# Substitutions in a minibinder against an Avibacterium HNH nuclease domain-containing protein

The target is an HNH nuclease domain-containing protein from Avibacterium.

Target sequence: MNKLRDLYSDDEIKKIINNIYEHIIVDKETDCFIWTHSMNGDRPYYYTRRQDKVIAIPVRLFLLMYENPEIYYPERLRIRETCQNPKCVNPYHLEIKKKKEIDKIQFAKSIIFYKENVLQLKSNIVIAEKLGITPITLSKYLKEYRKAPKKWDEIINTLINSNKL

Starting binder sequence: MSVEEFEEELDRELREYGFAIDKVKEAIKSGKGKDPETISYEKALSYLNHKAFVILAYAFQERKENPEFDRLIEKVKRLIEEIQDLQSQ

Structure prediction before any mutation:
Amino acid sequence: MNKLRDLYSDDEIKKIINNIYEHIIVDKETDCFIWTHSMNGDRPYYYTRRQDKVIAIPVRLFLLMYENPEIYYPERLRIRETCQNPKCVNPYHLEIKKKKEIDKIQFAKSIIFYKENVLQLKSNIVIAEKLGITPITLSKYLKEYRKAPKKWDEIINTLINSNKL
Amino acid sequence: MSVEEFEEELDRELREYGFAIDKVKEAIKSGKGKDPETISYEKALSYLNHKAFVILAYAFQERKENPEFDRLIEKVKRLIEEIQDLQSQ
Repeated sequence: MNKLRDLYSDDEIKKIINNIYEHIIVDKETDCFIWTHSMNGDRPYYYTRRQDKVIAIPVRLFLLMYENPEIYYPERLRIRETCQNPKCVNPYHLEIKKKKEIDKIQFAKSIIFYKENVLQLKSNIVIAEKLGITPITLSKYLKEYRKAPKKWDEIINTLINSNKL
Repeated sequence: MSVEEFEEELDRELREYGFAIDKVKEAIKSGKGKDPETISYEKALSYLNHKAFVILAYAFQERKENPEFDRLIEKVKRLIEEIQDLQSQ
């Protein structure tokens, strides 16, 4: 969890905010703040120097934190535009959508069952049915597991060892 | 739009929401916490700050062709700084 002033000094915040606003064009019809500078993939980023290193500042998150300086922001959040303009950085056109936390017990049970049964059952639809979840949910769990199998195996083993499955 | 038109917009926002500056100052001096009235004033102050940033964004855009907007930029920046100082207390 972070506040903006935990990450940056007041002088740094003033410098960054001024530079960010110099790269915004306001659409008068919508009040969208159209970002005109650097991108990281599809997301607005501002690159600047800090202590002789280049840092990358996610513009949408920075502006949200700037508008809400006393709020702690979780490290795992999703920001999406309500105005449907993918270049808009106006904090009033953004919503924070908390990434739904994975039910670790259901996830662990699903991964264990999948590994034990995939060779015999061969179908994710059948596997999901026996688990009592949707095939979309199973696919999501498998994708998440494949991103970091060592991390998830440690979590699963912890749950096994604590008798929570 | 002219510098004067944006200054009139800023003045309009201050007339509508500027009361929140004084009310939040009062709440800080009296040690008031998170009662519903104080929270309402803090929300109005945040909205004024947002409107100030909208004017600032327009002024940055316009100063490319009219340096008179530098004066408006500085005026709006001072307002934003005052609001942010209050919000950090």

All structures and outcomes are computed predictions, with no laboratory measurement behind them.

## Ala57Lys

The predicted consequence of Ala57Lys is a loss of binding. Ala57, on the binder's second helix, grazes target Tyr21, Ile24 and Val26, whereas the lysine variant has no reliable bound arrangement. A long, charged side chain probably fits poorly against this hydrophobic patch. The starting design remains the parent sequence.

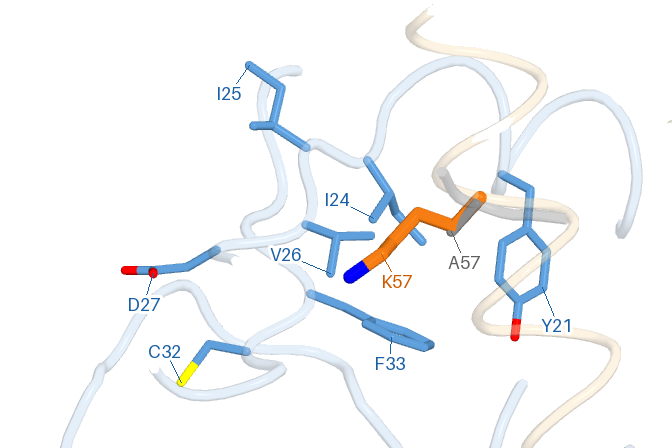
Ala57Lys overlaid on the parent's pose near target Tyr21, Ile24 and Val26, with the old side chain gray, the new one orange and target residues blue. The close-ups each come from a single predicted structure, whose polar contacts are dashed; the text goes by what most predictions agree on, which may be fewer bonds.

## Ala57Tyr + Gln61Ile

Ala57Tyr + Gln61Ile is predicted to render the binder less adherent to the target. In the parent sequence, Gln61 lies a turn beyond Ala57 and rests against target Ile25. The variant cannot be placed with confidence, and either substitution could be responsible. Neither is kept.

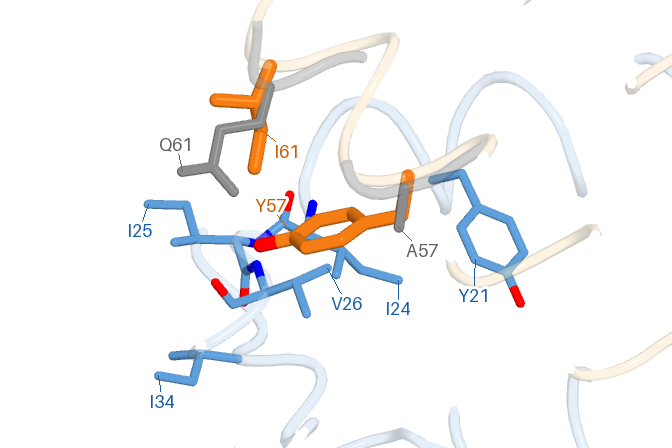
Ala57Tyr + Gln61Ile overlaid on the parent's pose, beside target Tyr21, Ile24, Ile25 and Val26.

## Asn49Glu

Asn49Glu leaves predicted binding about as strong as before. Asn49, on binder helix 2, has no lasting partner, while glutamate lies against target Tyr66 and forms a hydrogen bond with it. The cost of stripping water from a carboxylate may offset this contact. The parent sequence stays.

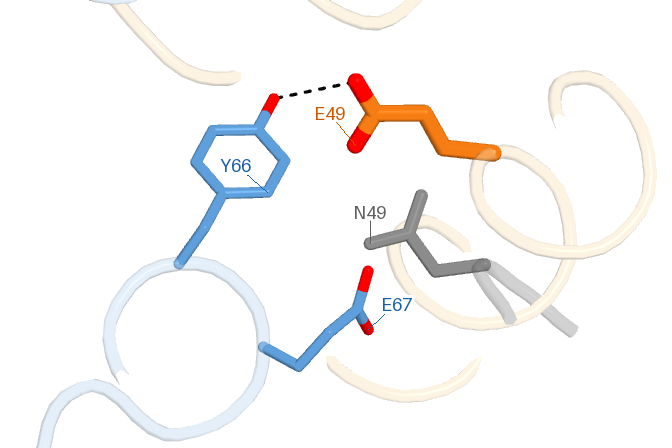
Asn49Glu beside target Tyr66 and Glu67.

## Gln61Ile

Following Gln61Ile, the binder is expected to hold the target less tightly. Glutamine's contact with target Ile25 gives way to an uncertain binding mode, so this substitution is unfavorable even without Ala57Tyr. The target strand may suit a flexible, polar neighbor better than a branched, nonpolar one. Gln61 is retained.

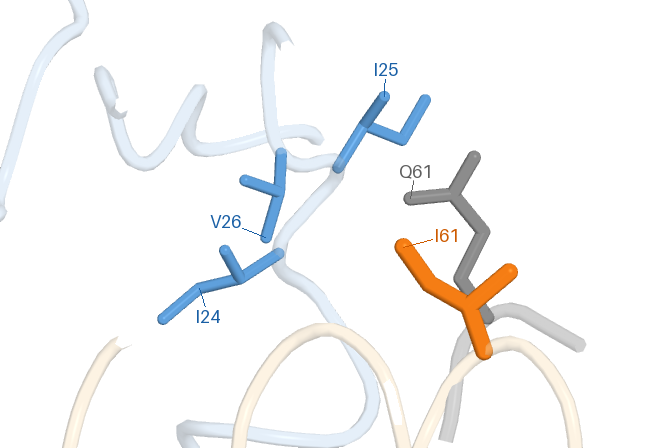
Gln61Ile beside target Ile24, Ile25 and Val26.

## Phe60Asp

For Phe60Asp, the computed effect on complex formation is a loss. Phe60, on binder helix 2, makes no persistent target contact, yet aspartate leaves the complex poorly defined. Repulsion from nearby target Glu22 is a plausible cause. The variant is dropped.

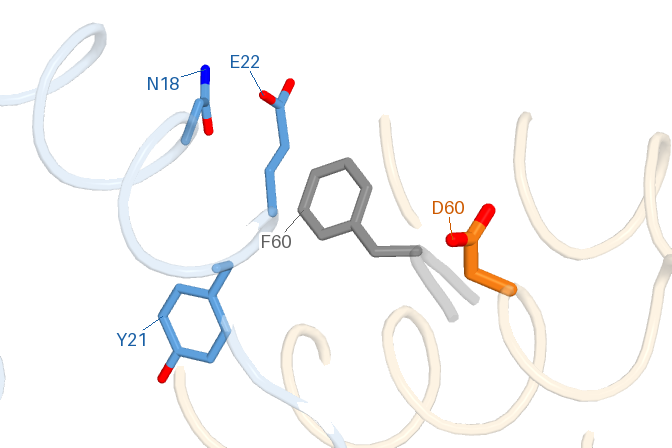
Phe60Asp near target Asn18, Tyr21 and Glu22.

## Glu81Asp

Glu81Asp renders the modelled binder about as adherent as the parent sequence. Glu81, on binder helix 3, has no regular partner, whereas aspartate forms a salt bridge with target Lys14. Ion pairs compete with water, which may explain the lack of benefit. Glu81 stays.

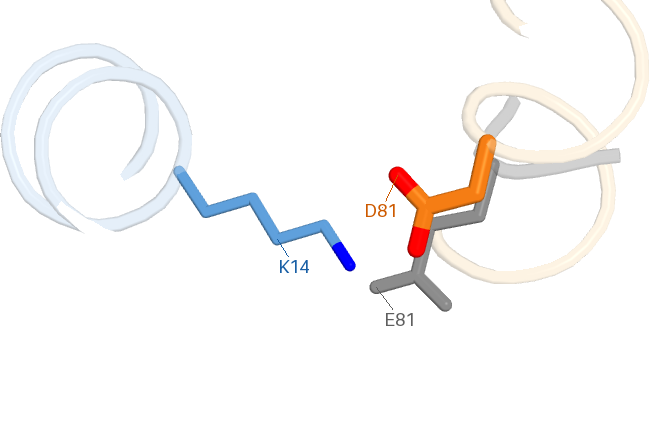
Glu81Asp beside target Lys14.

## Glu81Arg

Glu81Arg leaves a weaker predicted binder. Glutamate has no steady contact to lose, but with arginine no dependable complex emerges. Since both acidic residues are tolerated here, a positive charge close to target Lys14 is the likely difficulty. Arginine is not adopted.

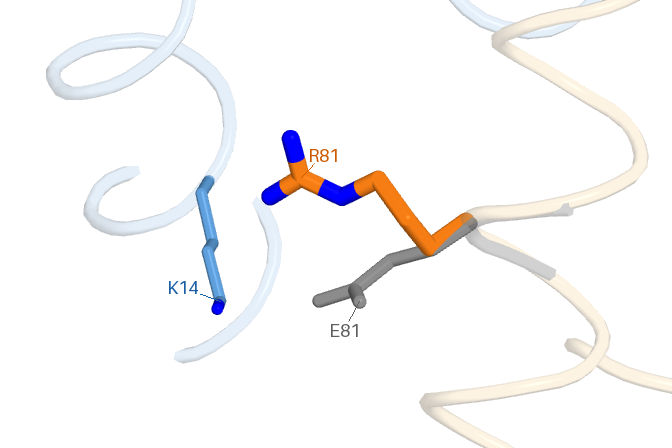
Glu81Arg overlaid on the parent's pose near target Lys14.

## Ala57Ile + Gln87Trp

Following Ala57Ile + Gln87Trp, looser binding is expected. In the parent sequence, Ala57 just reaches the target's hydrophobic patch and Gln87, on helix 3, has no stable contact. The variant's placement is uncertain. Crowding at position 57 would agree with Ala57Lys, but tryptophan's part cannot be separated. Both substitutions are dropped.

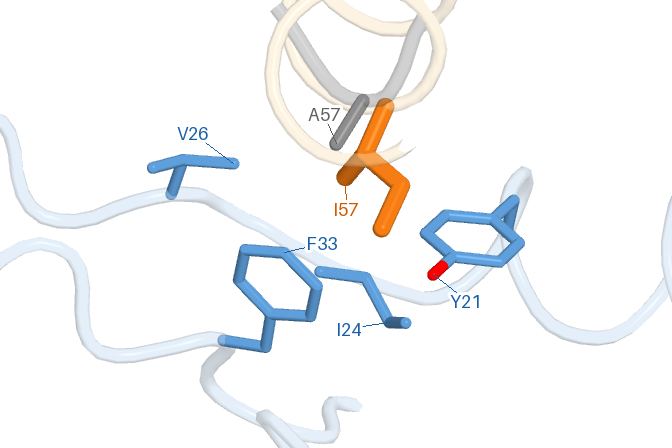
Ala57Ile overlaid on the parent's pose among target Tyr21, Ile24, Val26 and Phe33.

## Tyr47Arg

Tyr47Arg makes little difference to predicted complex formation. Tyr47, on binder helix 2, leans on target Tyr92, and arginine does not maintain that contact.

Other contacts shift, perhaps in compensation. Binder Phe53 leaves target Ile17 and Tyr21 for Glu67, binder Leu56 meets target Tyr21, and binder Ala57 replaces Val54 against target Phe33. The parent sequence is unchanged.

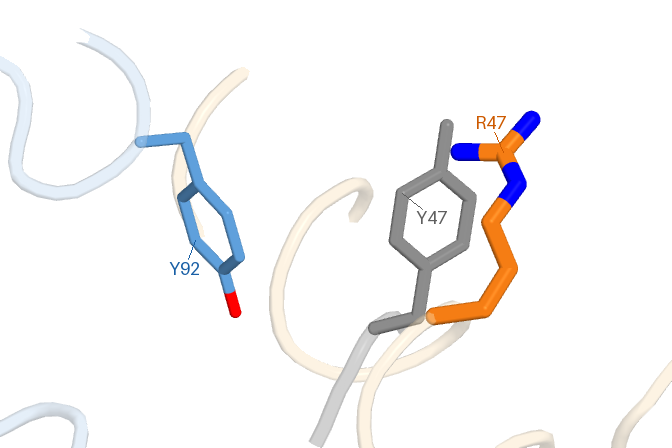
Tyr47Arg beside target Tyr92.

## Ala57Gln

Ala57Gln renders the binder less adherent in the prediction. Alanine's light contact with target Tyr21, Ile24 and Val26 gives way to an unresolved complex. Because glutamine is neutral, charge alone cannot explain the losses at this position, and limited room seems likelier. Ala57 stays.

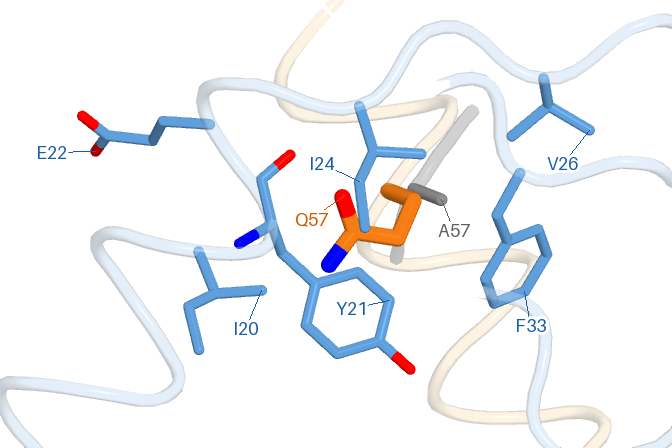
Ala57Gln overlaid on the parent's pose near target Tyr21, Ile24, Val26 and Phe33.

## Phe60Arg

Phe60Arg yields a stronger predicted binder. Where phenylalanine has no lasting contact, arginine brushes target Glu22. The contact is slight, but opposite charges attract at a distance, an interpretation that also fits the loss with aspartate. This variant becomes the parent sequence.

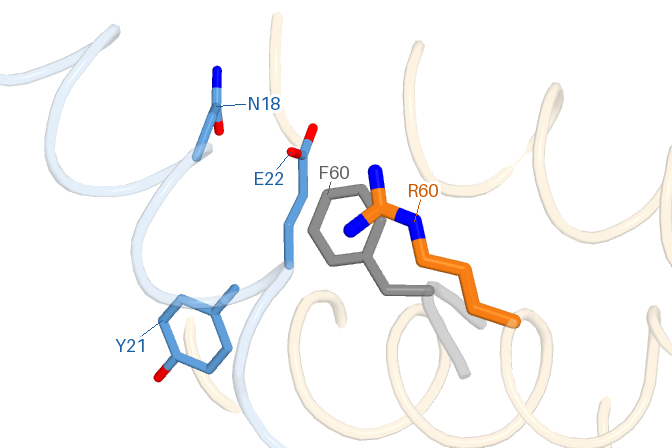
Phe60Arg near target Asn18, Tyr21 and Glu22.

## Ile80Lys

Following Ile80Lys, the binder is expected to bind far less tightly. Ile80, on binder helix 3, only skims target Asn18, and the lysine variant has no trustworthy placement. So faint a contact hardly explains the loss; isoleucine may instead help hold the binder's helices together. Ile80 is retained.

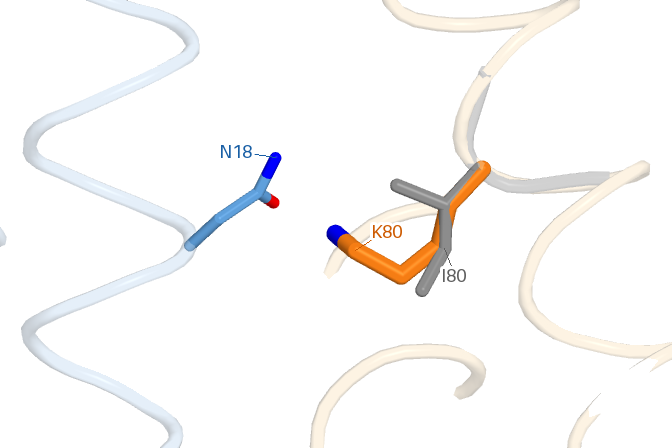
Ile80Lys overlaid on the parent's pose near target Asn18.

## Phe6Tyr + Asn49Glu

The computed consequence of Phe6Tyr + Asn49Glu is a gain in binding. On binder helix 1, Tyr6 just reaches target Lys28, where Phe6 has no regular contact. In the current parent sequence, Asn49 already hydrogen-bonds to target Tyr66; glutamate keeps that bond and adds packing. Binder Gln87 also gains a hydrogen bond to Tyr66, while binder His50 parts from target Glu67.

Asn49Glu alone makes little difference in the starting design and Phe6Tyr is untested alone, so the credit belongs to the pair. Both enter the parent sequence.

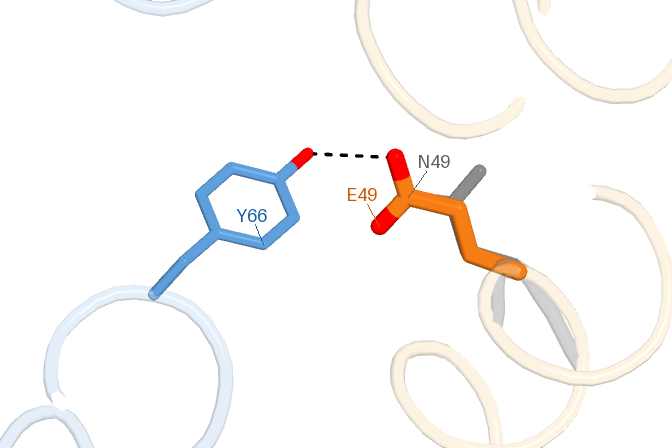
Asn49Glu beside target Tyr66.

## His50Val

His50Val is predicted to render the binder less adherent. His50, on binder helix 2, nestles against target Phe33, Pro91 and Tyr92, and the smaller valine misses Pro91. Binder Val54 gains contact with target Val26, but binder Gln61 loses a hydrogen bond to the Val26 backbone. The histidine ring probably fills this site better, and it stays.

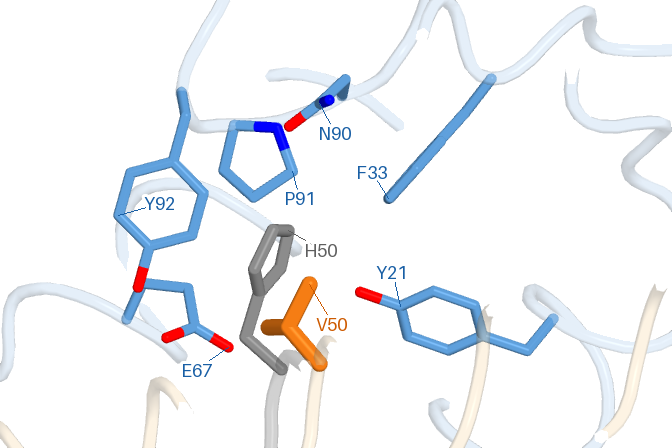
His50Val among target Phe33, Pro91 and Tyr92.

## Gln84Leu + Gln87Asn

Gln84Leu + Gln87Asn leaves a far weaker predicted binder. On helix 3 of the parent sequence, Gln84 lies against target Lys14 and hydrogen-bonds to target Asn18, while Gln87 bonds to target Tyr66. The variant has no well-defined binding mode. Leucine's side chain cannot hydrogen-bond and asparagine may be too short, but their separate effects are unknown. Neither is kept.

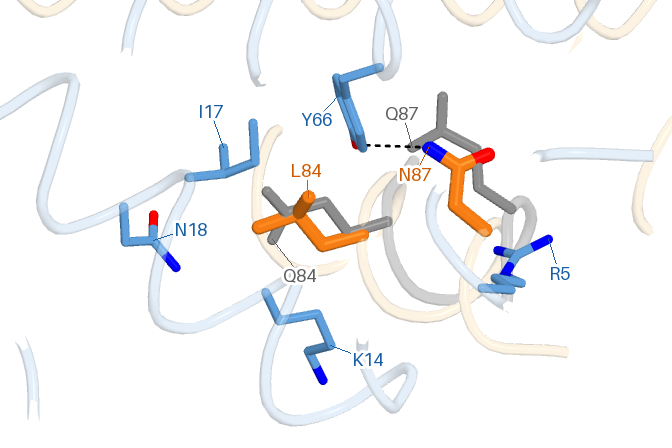
Gln84Leu + Gln87Asn near target Lys14, Asn18 and Tyr66.

## Arg60Met

Following Arg60Met, much looser binding is expected. Arginine lightly touches target Tyr21 and Glu22, whereas methionine holds no contact, and binder Gln61 loses its packing against target Ile25. Together with the phenylalanine and aspartate results, this suggests that positive charge matters here, although the contacts scarcely account for so large a loss. Arg60 stays.

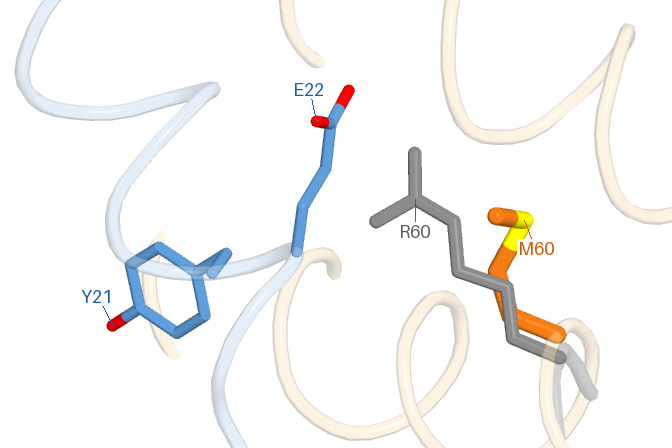
Arg60Met beside target Tyr21 and Glu22.

## Val54Arg

The predicted consequence of Val54Arg is a large gain in binding. Val54, on binder helix 2, touches target Phe33. Arginine preserves that contact, extends along target Val26 and forms a salt bridge with target Asp31. Its hydrocarbon stem apparently does valine's job while its charged tip reaches the acid. The substitution is carried forward.

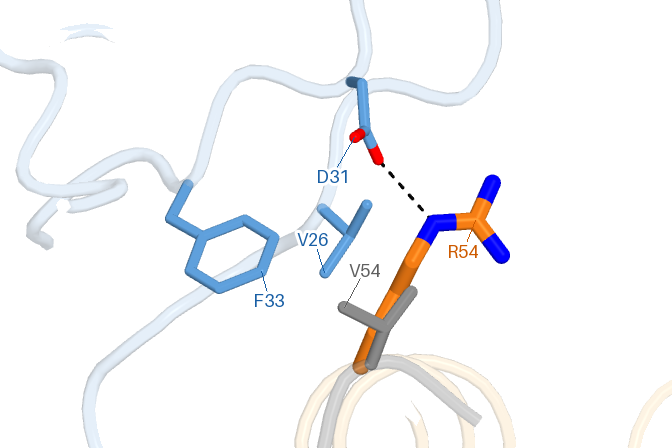
Val54Arg beside target Val26, Asp31 and Phe33.

## The final design and the target's preferences

The best design carries Phe6Tyr + Asn49Glu + Val54Arg + Phe60Arg. Its interface is confidently modelled, and it is predicted to bind far better than the starting design.

Final binder sequence: MSVEEYEEELDRELREYGFAIDKVKEAIKSGKGKDPETISYEKALSYLEHKAFRILAYARQERKENPEFDRLIEKVKRLIEEIQDLQSQ

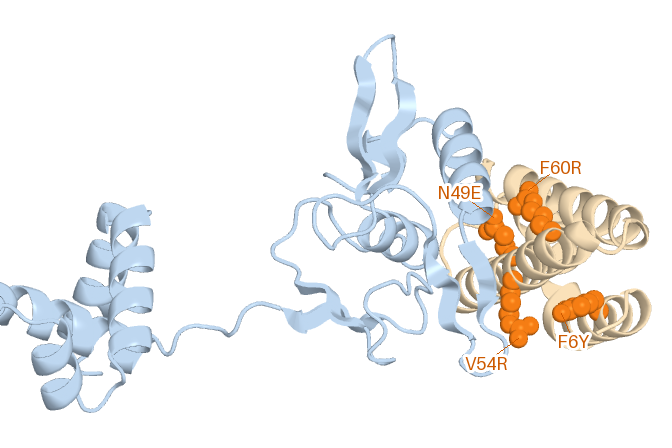
The final complex, with the target pale blue, the binder pale orange and side chains that differ from the start as orange spheres.

The predictions favor an interface built on the rings of binder helix 2. His50 meets target Phe33, Pro91 and Tyr92; Phe53 covers target Ile17, Asn18 and Tyr21; and Tyr58 lies against target Val26 and Lys28, bonding to the latter's backbone. Binder Tyr47 appears more replaceable.

Around these rings, they favor arginine at binder positions 54 and 60, facing target Asp31 and Glu22, and a small alanine at 57. Polar side chains complete the interface: binder Glu49 and Gln87 bond to target Tyr66, binder Gln84 to target Asn18, and binder Asp85 and Ser88 engage target Lys14.

On the binder, the predictions disfavor larger residues at 57, acidic or nonpolar residues at 60, valine at 50, isoleucine at 61, positive charge at 80 or 81, and the joint replacement of Gln84 and Gln87 by leucine and asparagine.